The starting design is a nanobody that sits against a glutaminase from Actinomycetes, with its CDR3 lying mostly along the target's helices and its CDR2 reaching a neighbouring loop.

Target sequence: MTGRRVKVRGGLYAPRVPAGAVYIGRRGPALAGSPYANPYPAREHGRAEALRLYTAWLHRQPDLIARARTELAGKDLACWCDEQLPLGWTGPWCHGDVLLKVLASPA

Starting nanobody: QVQLVESGGGLVQPGGSLRLSCAASGFTISKYFMTWVRQAPGKGPEWIADIYGGRTTYRDDSTKGRFTISRDNAKNTLYLQMTSLKPEDTALYYCTALYISFGGSFTIRDYRGPGTQVTVSS

Folding the sequences together gives this model.
């Protein structure tokens, strides 16, 4: 059905994307950037604003969403964020959570 | 009606302290990302801190040893405790609320208050 968010292991110069997962993060020294990457870094905007900007940005792109439904359906989504959320956390943590929600929602 | 109202700003000497409040009505802050943002004249906005679910979820490096975000769900009010204030902290401080629905339809609600002025005189 819907995959889950998984963490890229290793370091920036020797990253290990879990088998079968699709990398959704920004370009790095050893990873090509994903078209699904968040262009709004949390270190500059804070977590809430980065999520807000990403969510709005993604929803202005129906072609990208349609592409995501084809390419990402049923796949685990890999990013550098921690897989385990803080105890009691119920909201989104990173752009991967927004993507998973979009993929789980009917069109 | 949804409303956010900041208070607690004013004129303070360097090294002083203030506690800003952001009182919310028309919605329950516990379901929202709550954020303090500041903007000085001629500068872009600076995101100070976020809180969600009773946990601080972001703190700007330049203020994190001096400013603390917190909330009181019973009073539906967000706070920013500021200490060791400096002239460069002079700005309009406002709160924002962000809700992203992960239920049925995908929904974003975001609200912003008018702000409260903090002036640190040297």
């Amino acid at each position: 059905m819907t995959g889950r968010r998984v963490k890229v292991r290793g370091g920036l110069y020797a990253p290990r994307v879990p088998a079968g997962a699709v990398y959704i993060g920004r370009r790095g020294p050893a990873l090509a950037g994903s078209p699904y990457a968040n262009p709004y870094p949390a270190r500059e905007h804070g977590r809430a604003e980065a999520l807000r900007l990403y969510t709005a940005w993604l929803h202005r792109q129906p072609d990208l969403i349609a592409r995501a439904r084809t390419e990402l359906a049923g796949k685990d989504l890999a990013c550098w964020c921690d897989e385990q959320l803080p105890l009691g956390w119920t909201g989104p943590w990173c752009h991967g959570d927004v993507l998973l929600k979009v993929l789980a929602s009917p069109a | 009606q949804v409303q956010l109202v900041e208070s607690g700003g004013g004129l303070v000497q360097p090294g002083g302290s203030l506690r800003l409040s952001c009182a919310a009505s028309g919605f329950t802050i516990s379901k929202y990302f709550m954020t303090w943002v500041r903007q000085a004249p001629g500068k872009g906005p600076e995101w100070i801190a976020d809180i969600y679910g009773g946990r601080t979820t972001y703190r700007d490096d330049s203020t994190k040893g001096r400013f603390t975000i917190s909330r009181d769900n019973a009073k539906n009010t967000l706070y920013l405790q500021m200490t060791s204030l400096k002239p460069e902290d002079t700005a309009l401080y406002y709160c924002t609320a962000l809700y992203i629905s992960f239920g049925g339809s995908f929904t974003i609600r975001d609200y912003r208050g008018p702000g409260t002025q903090v002036t640190v005189s040297s």

Residues are numbered sequentially along each chain, not by an antibody scheme. The binder's Phe33, in CDR1, spans the helical and loop surfaces, while its framework residue Trp47 rests on the target's His45 and Glu49. All structures and binding changes here come from computation, with nothing measured at the bench. Each variant is built on the best design so far, the incumbent.

## Phe33 to leucine

Versus the starting design, a nanobody with leucine in place of Phe33 is predicted to bind worse. The phenylalanine touches the target's Ala48, Leu51, Trp89 and Pro92. Leucine may be too small to span that hydrophobic patch, though the variant cannot be placed reliably.

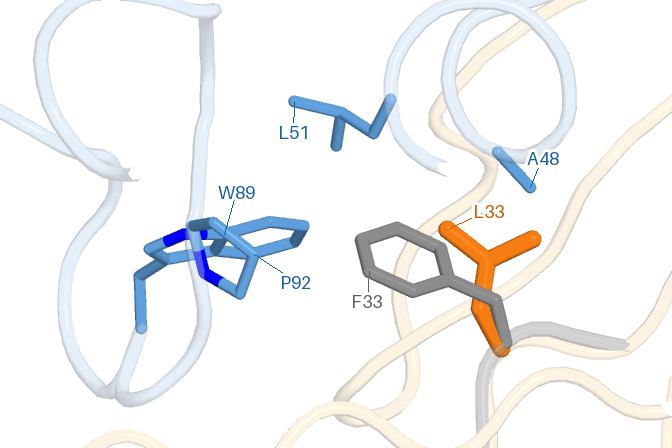
Leucine (orange) in place of Phe33 (gray), overlaid on the earlier pose, with the target's Ala48, Leu51, Trp89 and Pro92 in blue. In every panel, a dashed line is a polar contact in that particular model; a bond that most other predictions lack is treated as absent in the text.

## Phe102 to glutamate

Basically, glutamate in place of Phe102 pushes predicted binding downward. Phe102 lies against the target's Pro92 and Lys101, and its backbone hydrogen-bonds to that lysine. The new pose is uncertain, but an opposite charge seems a poor substitute for the ring's packing.

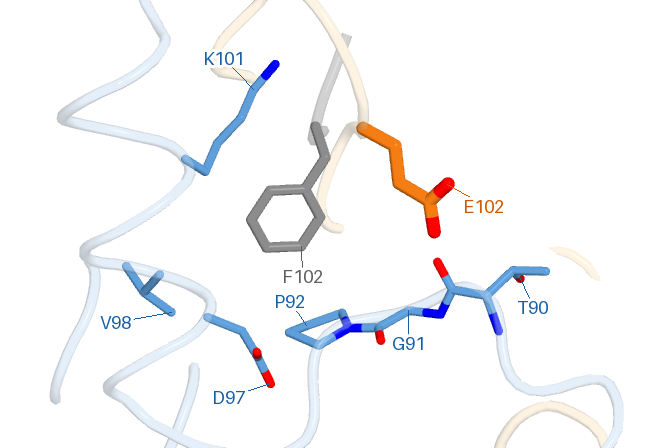
Glutamate in place of Phe102, overlaid on the earlier pose, near the target's Pro92, Asp97, Val98 and Lys101.

## Leu98 to tyrosine

With tyrosine in place of Leu98, binding would probably be compromised, the model predicts. Leucine fits against the target's Ala48 and Arg52. No dependable pose emerges for tyrosine, whose larger ring may crowd the helix.

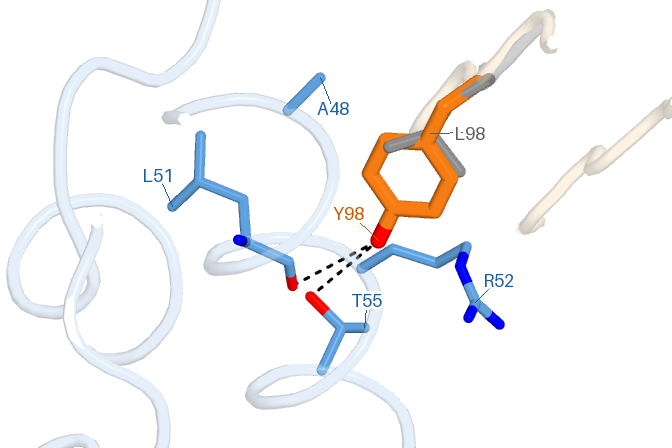
Tyrosine in place of Leu98, with the target's Ala48, Leu51, Arg52 and Thr55.

## Ile108 to asparagine

The variant with asparagine in place of Ile108 is expected to lose affinity. Isoleucine leans on the target's Thr55, a contact that a polar amide presumably fills less well. The variant's placement is unresolved.

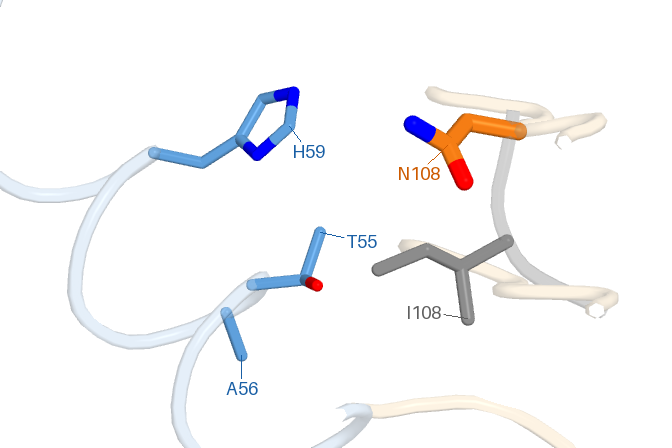
Asparagine in place of Ile108, with the target's Thr55, Ala56 and His59.

## Leu98 to alanine

The model suggests that alanine in place of Leu98 leaves affinity lower than before. The pose is again uncertain, but a methyl group probably falls short of the target's Ala48 and Arg52. With tyrosine also losing, this position seems to prefer a medium-sized hydrophobic side chain.

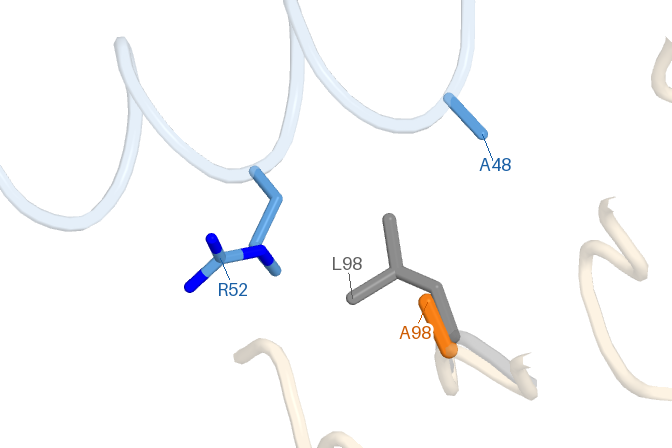
Alanine in place of Leu98, overlaid on the earlier pose, with the target's Ala48 and Arg52.

## Gly103 to serine

Serine in place of Gly103 yields a binder predicted to grip the target more firmly, and it becomes the incumbent. Neither residue keeps contact with the target, so there is no direct explanation.

Elsewhere, the binder's Trp47 trades the target's Glu49 for Gly46, and its Tyr52 gains the target's Trp93. The binder's Asp50 loses a hydrogen bond to the target's Ala48, and its Arg55 leaves the target's Pro86.

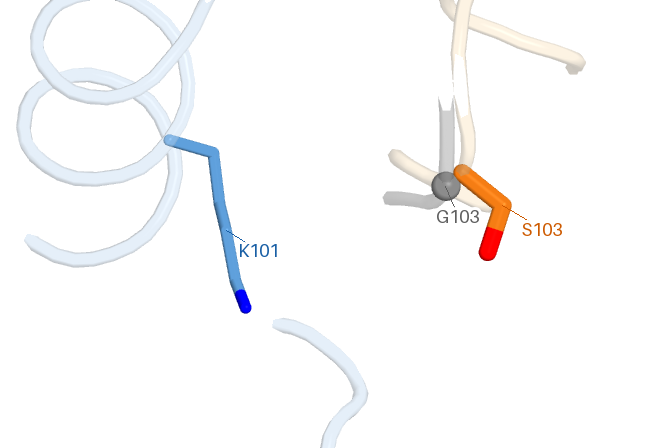
Serine in place of Gly103, with the target's Lys101.

## Arg55 to glycine

Versus the incumbent, the variant with glycine in place of Arg55 is computed to bind far worse. In the incumbent, arginine forms a salt bridge with the target's Asp82, hydrogen-bonds to its Gln84 backbone and rests on its Trp93. Glycine has no side chain to do these jobs, and no trustworthy pose remains.

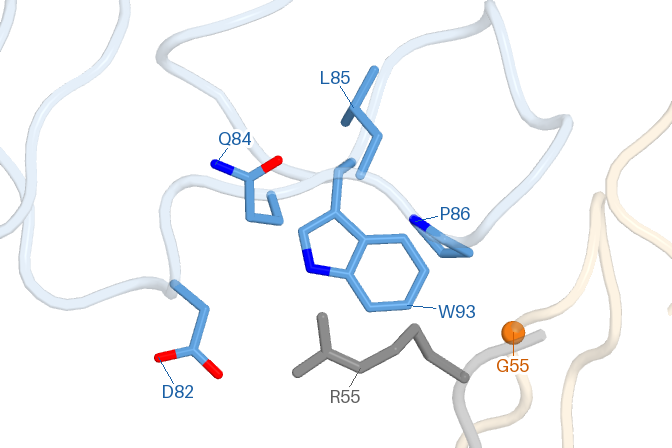
Glycine in place of Arg55, with the target's Asp82, Gln84 and Trp93.

## Arg55 to serine

Serine in place of Arg55 pushes modelled binding sharply downward. Serine touches the target's Pro86 and Trp93 but lacks the bonds to Asp82 and Gln84. Arginine's reach and charge appear to matter in this pose.

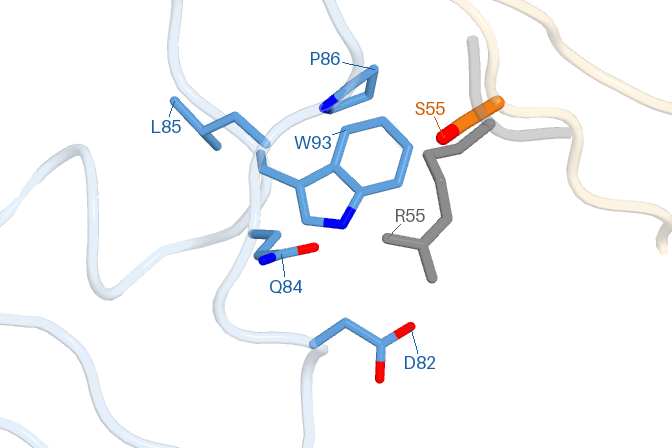
Serine in place of Arg55, with the target's Asp82, Gln84, Pro86 and Trp93.

## Mutations at 54, 55 and 110

With lysine in place of Gly54, glycine in place of Arg55 and tryptophan in place of Asp110, predicted binding improves. All three carry forward.

The pose shifts. Lys54 settles against the target's Leu87, and their backbones share a hydrogen bond. Gly55 gives up arginine's contacts, while Trp110 keeps aspartate's packing against the target's Arg52 without the salt bridge. The new loop contact may offset the missing arginine, and aromatic rings often pair well with arginines like the target's, but no single mutation can take the credit.

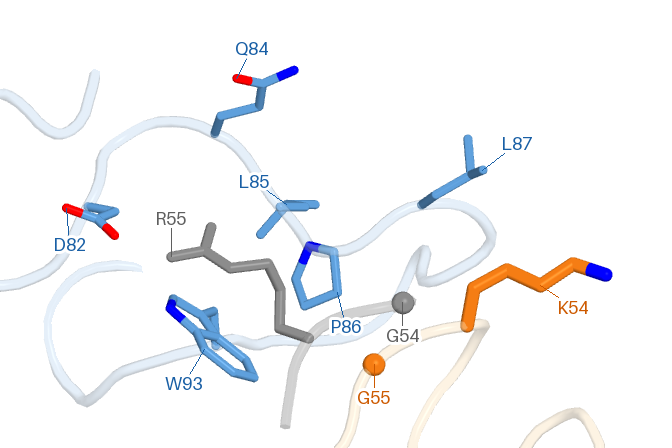
Lysine in place of Gly54 and glycine in place of Arg55, with the target's Asp82, Gln84, Leu87 and Trp93.

## Ser101 to arginine

The variant with arginine in place of Ser101 is expected to keep roughly the incumbent's affinity. Neither side chain engages the target steadily, which may explain why so large a change is tolerated. Serine stays.

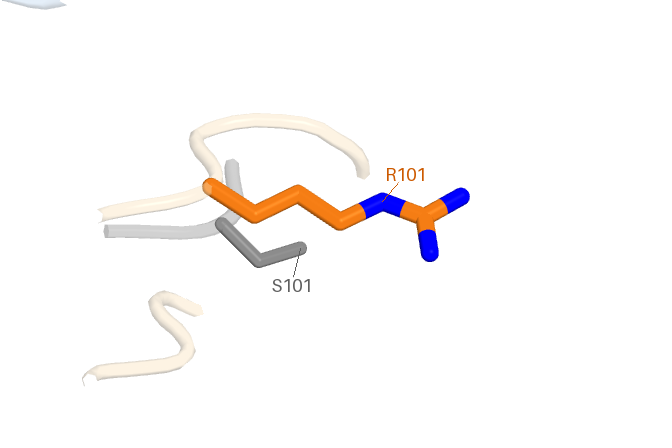
Arginine in place of Ser101, with no target residue close enough to draw.

## Tyr99 to glutamine

The model suggests that glutamine in place of Tyr99 leaves affinity lower. Contacts do not explain this, since neither residue has a lasting one with the target. Tyrosine might instead support the shape of CDR3.

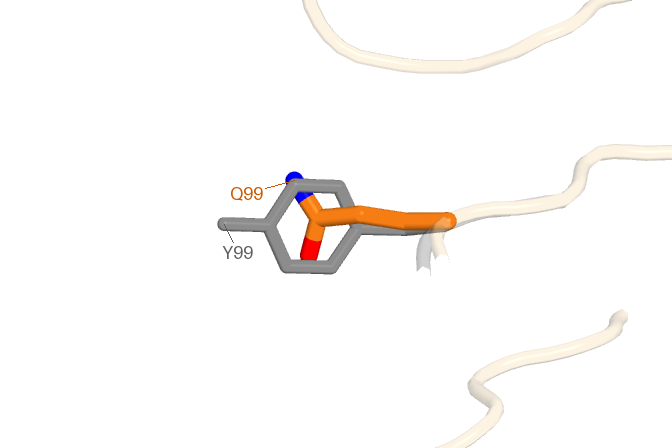
Glutamine in place of Tyr99, with no target residue in drawing range.

## Asp50 to arginine

Arginine in place of Asp50 yields a binder predicted to grip far less firmly. In the incumbent, aspartate hydrogen-bonds to the backbone of the target's Arg47 and Ala48, at the start of a helix, where negative charge is generally welcome. The variant shifts pose, leaving its arginine near the target's Arg60, where the like charges probably repel.

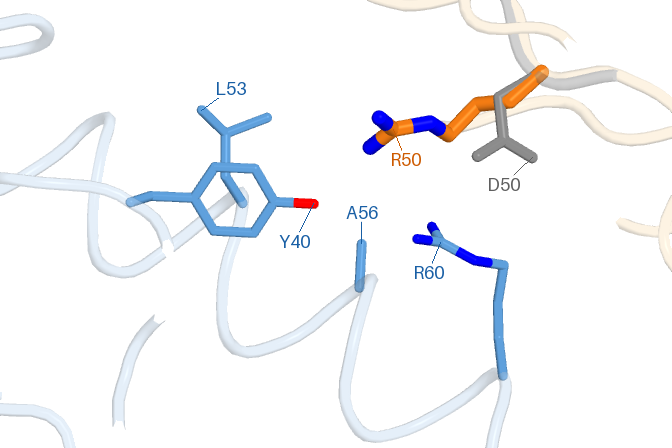
Arginine in place of Asp50, with the old binder overlaid on the new pose, near the target's Tyr40, Leu53, Ala56 and Arg60.

## Phe106 to tyrosine

Versus the incumbent, the variant with tyrosine in place of Phe106 is predicted to bind better, and it takes over. The ring keeps the target's His59 and exchanges its Lys101 for Thr55. A hydroxyl may suit these polar neighbours, though no hydrogen bond appears. Meanwhile, the binder's Ile108 gains the target's Arg52, and its Phe102 loses the target's Pro92.

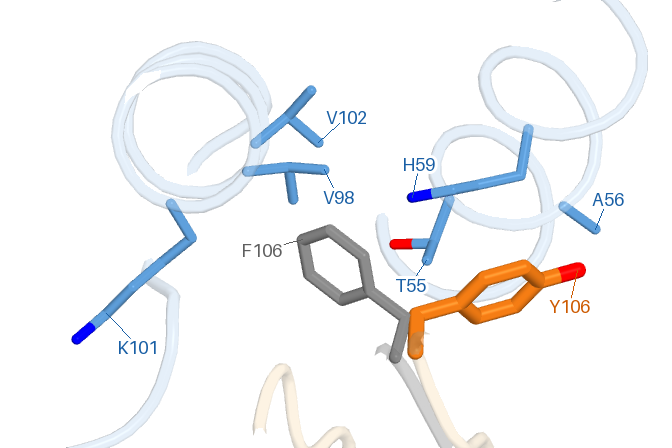
Tyrosine in place of Phe106, with the target's Thr55, His59 and Lys101.

## Ile100 to asparagine

Basically, asparagine in place of Ile100 sends computed binding steeply downward. Isoleucine nestles among the target's Leu51, Thr55 and Pro92. The variant has no reliable pose, and burying an amide in this largely nonpolar spot is probably costly.

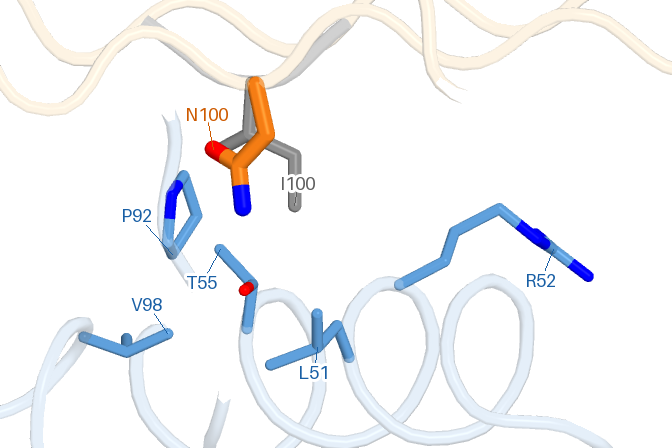
Asparagine in place of Ile100, overlaid on the earlier pose, with the target's Leu51, Thr55 and Pro92.

## Arg59 to threonine

If threonine stood in place of the binder's Arg59, binding would be expected to suffer badly. Arginine only grazes the target's Arg43 and Glu44, and threonine makes no stable contact. The binder's Trp47 also loses its hydrogen bond to the target's Arg43 backbone. Arginine may help position that region, but its own contacts hardly explain so large a drop.

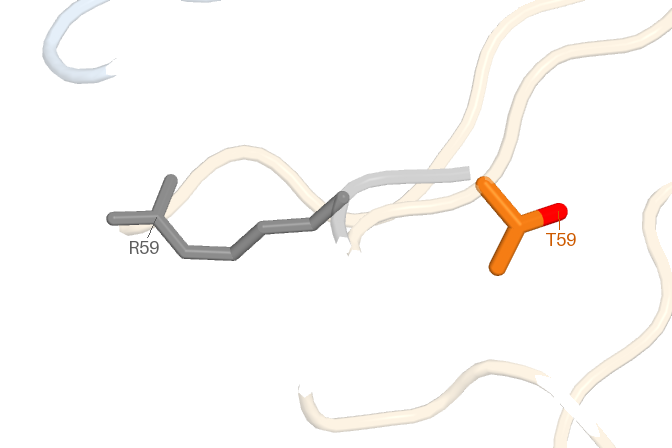
Threonine in place of Arg59, with the old binder overlaid on the new pose and no target residue near enough to draw.

## Ser103 to glycine

The variant with glycine in place of Ser103 is predicted to keep about the same affinity, so serine stays. Neither residue holds a target contact, although the binder's Phe102 regains the target's Pro92. Serine's earlier advantage apparently depends on the surrounding design.

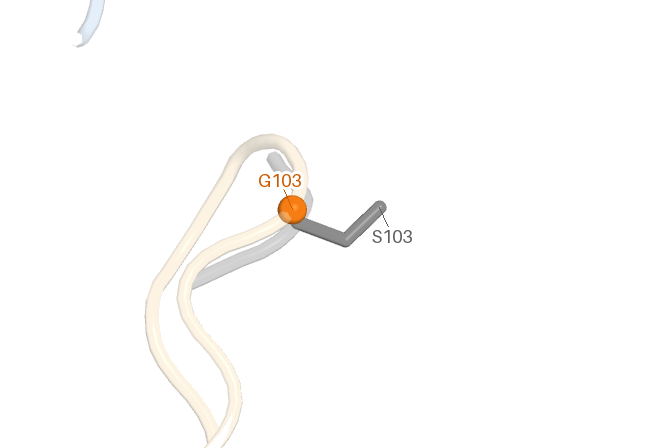
Glycine in place of Ser103, with no target residue close enough to draw.

## The resulting design

The overall best design carries Lys54, Gly55, Ser103, Tyr106 and Trp110. It has a confidently modelled interface and is predicted to bind far better than the start.

Final nanobody: QVQLVESGGGLVQPGGSLRLSCAASGFTISKYFMTWVRQAPGKGPEWIADIYGKGTTYRDDSTKGRFTISRDNAKNTLYLQMTSLKPEDTALYYCTALYISFSGSYTIRWYRGPGTQVTVSS

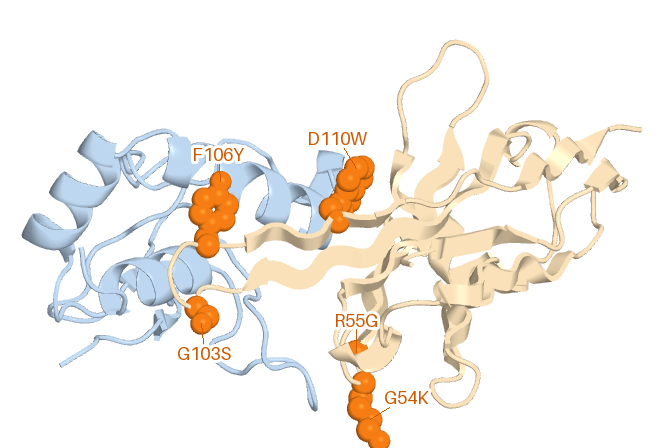
The final complex, with the target pale blue, the binder pale orange and side chains that differ from the start as orange spheres.

The predictions favor a hydrophobic, aromatic face against the target's helix around Ala48, Leu51, Arg52 and Thr55. On the binder, that means phenylalanines at 33 and 102, a medium-sized leucine at 98, isoleucines at 100 and 108, and tyrosine at 106. The binder's Trp47 and Tyr52 extend this face, though neither is tested by mutation.

At the target's loop, the predictions favor either the binder's Arg55 or, better, its Lys54 and Gly55 together with Trp110 over on the helix. They also favor keeping the binder's Asp50, Arg59 and Tyr99, although none makes a steady contact in the final model. They argue against polar replacements for the binder's isoleucines, a negative charge at 102, much larger or smaller side chains at 98, a positive charge at 50, and removing Arg55 on its own.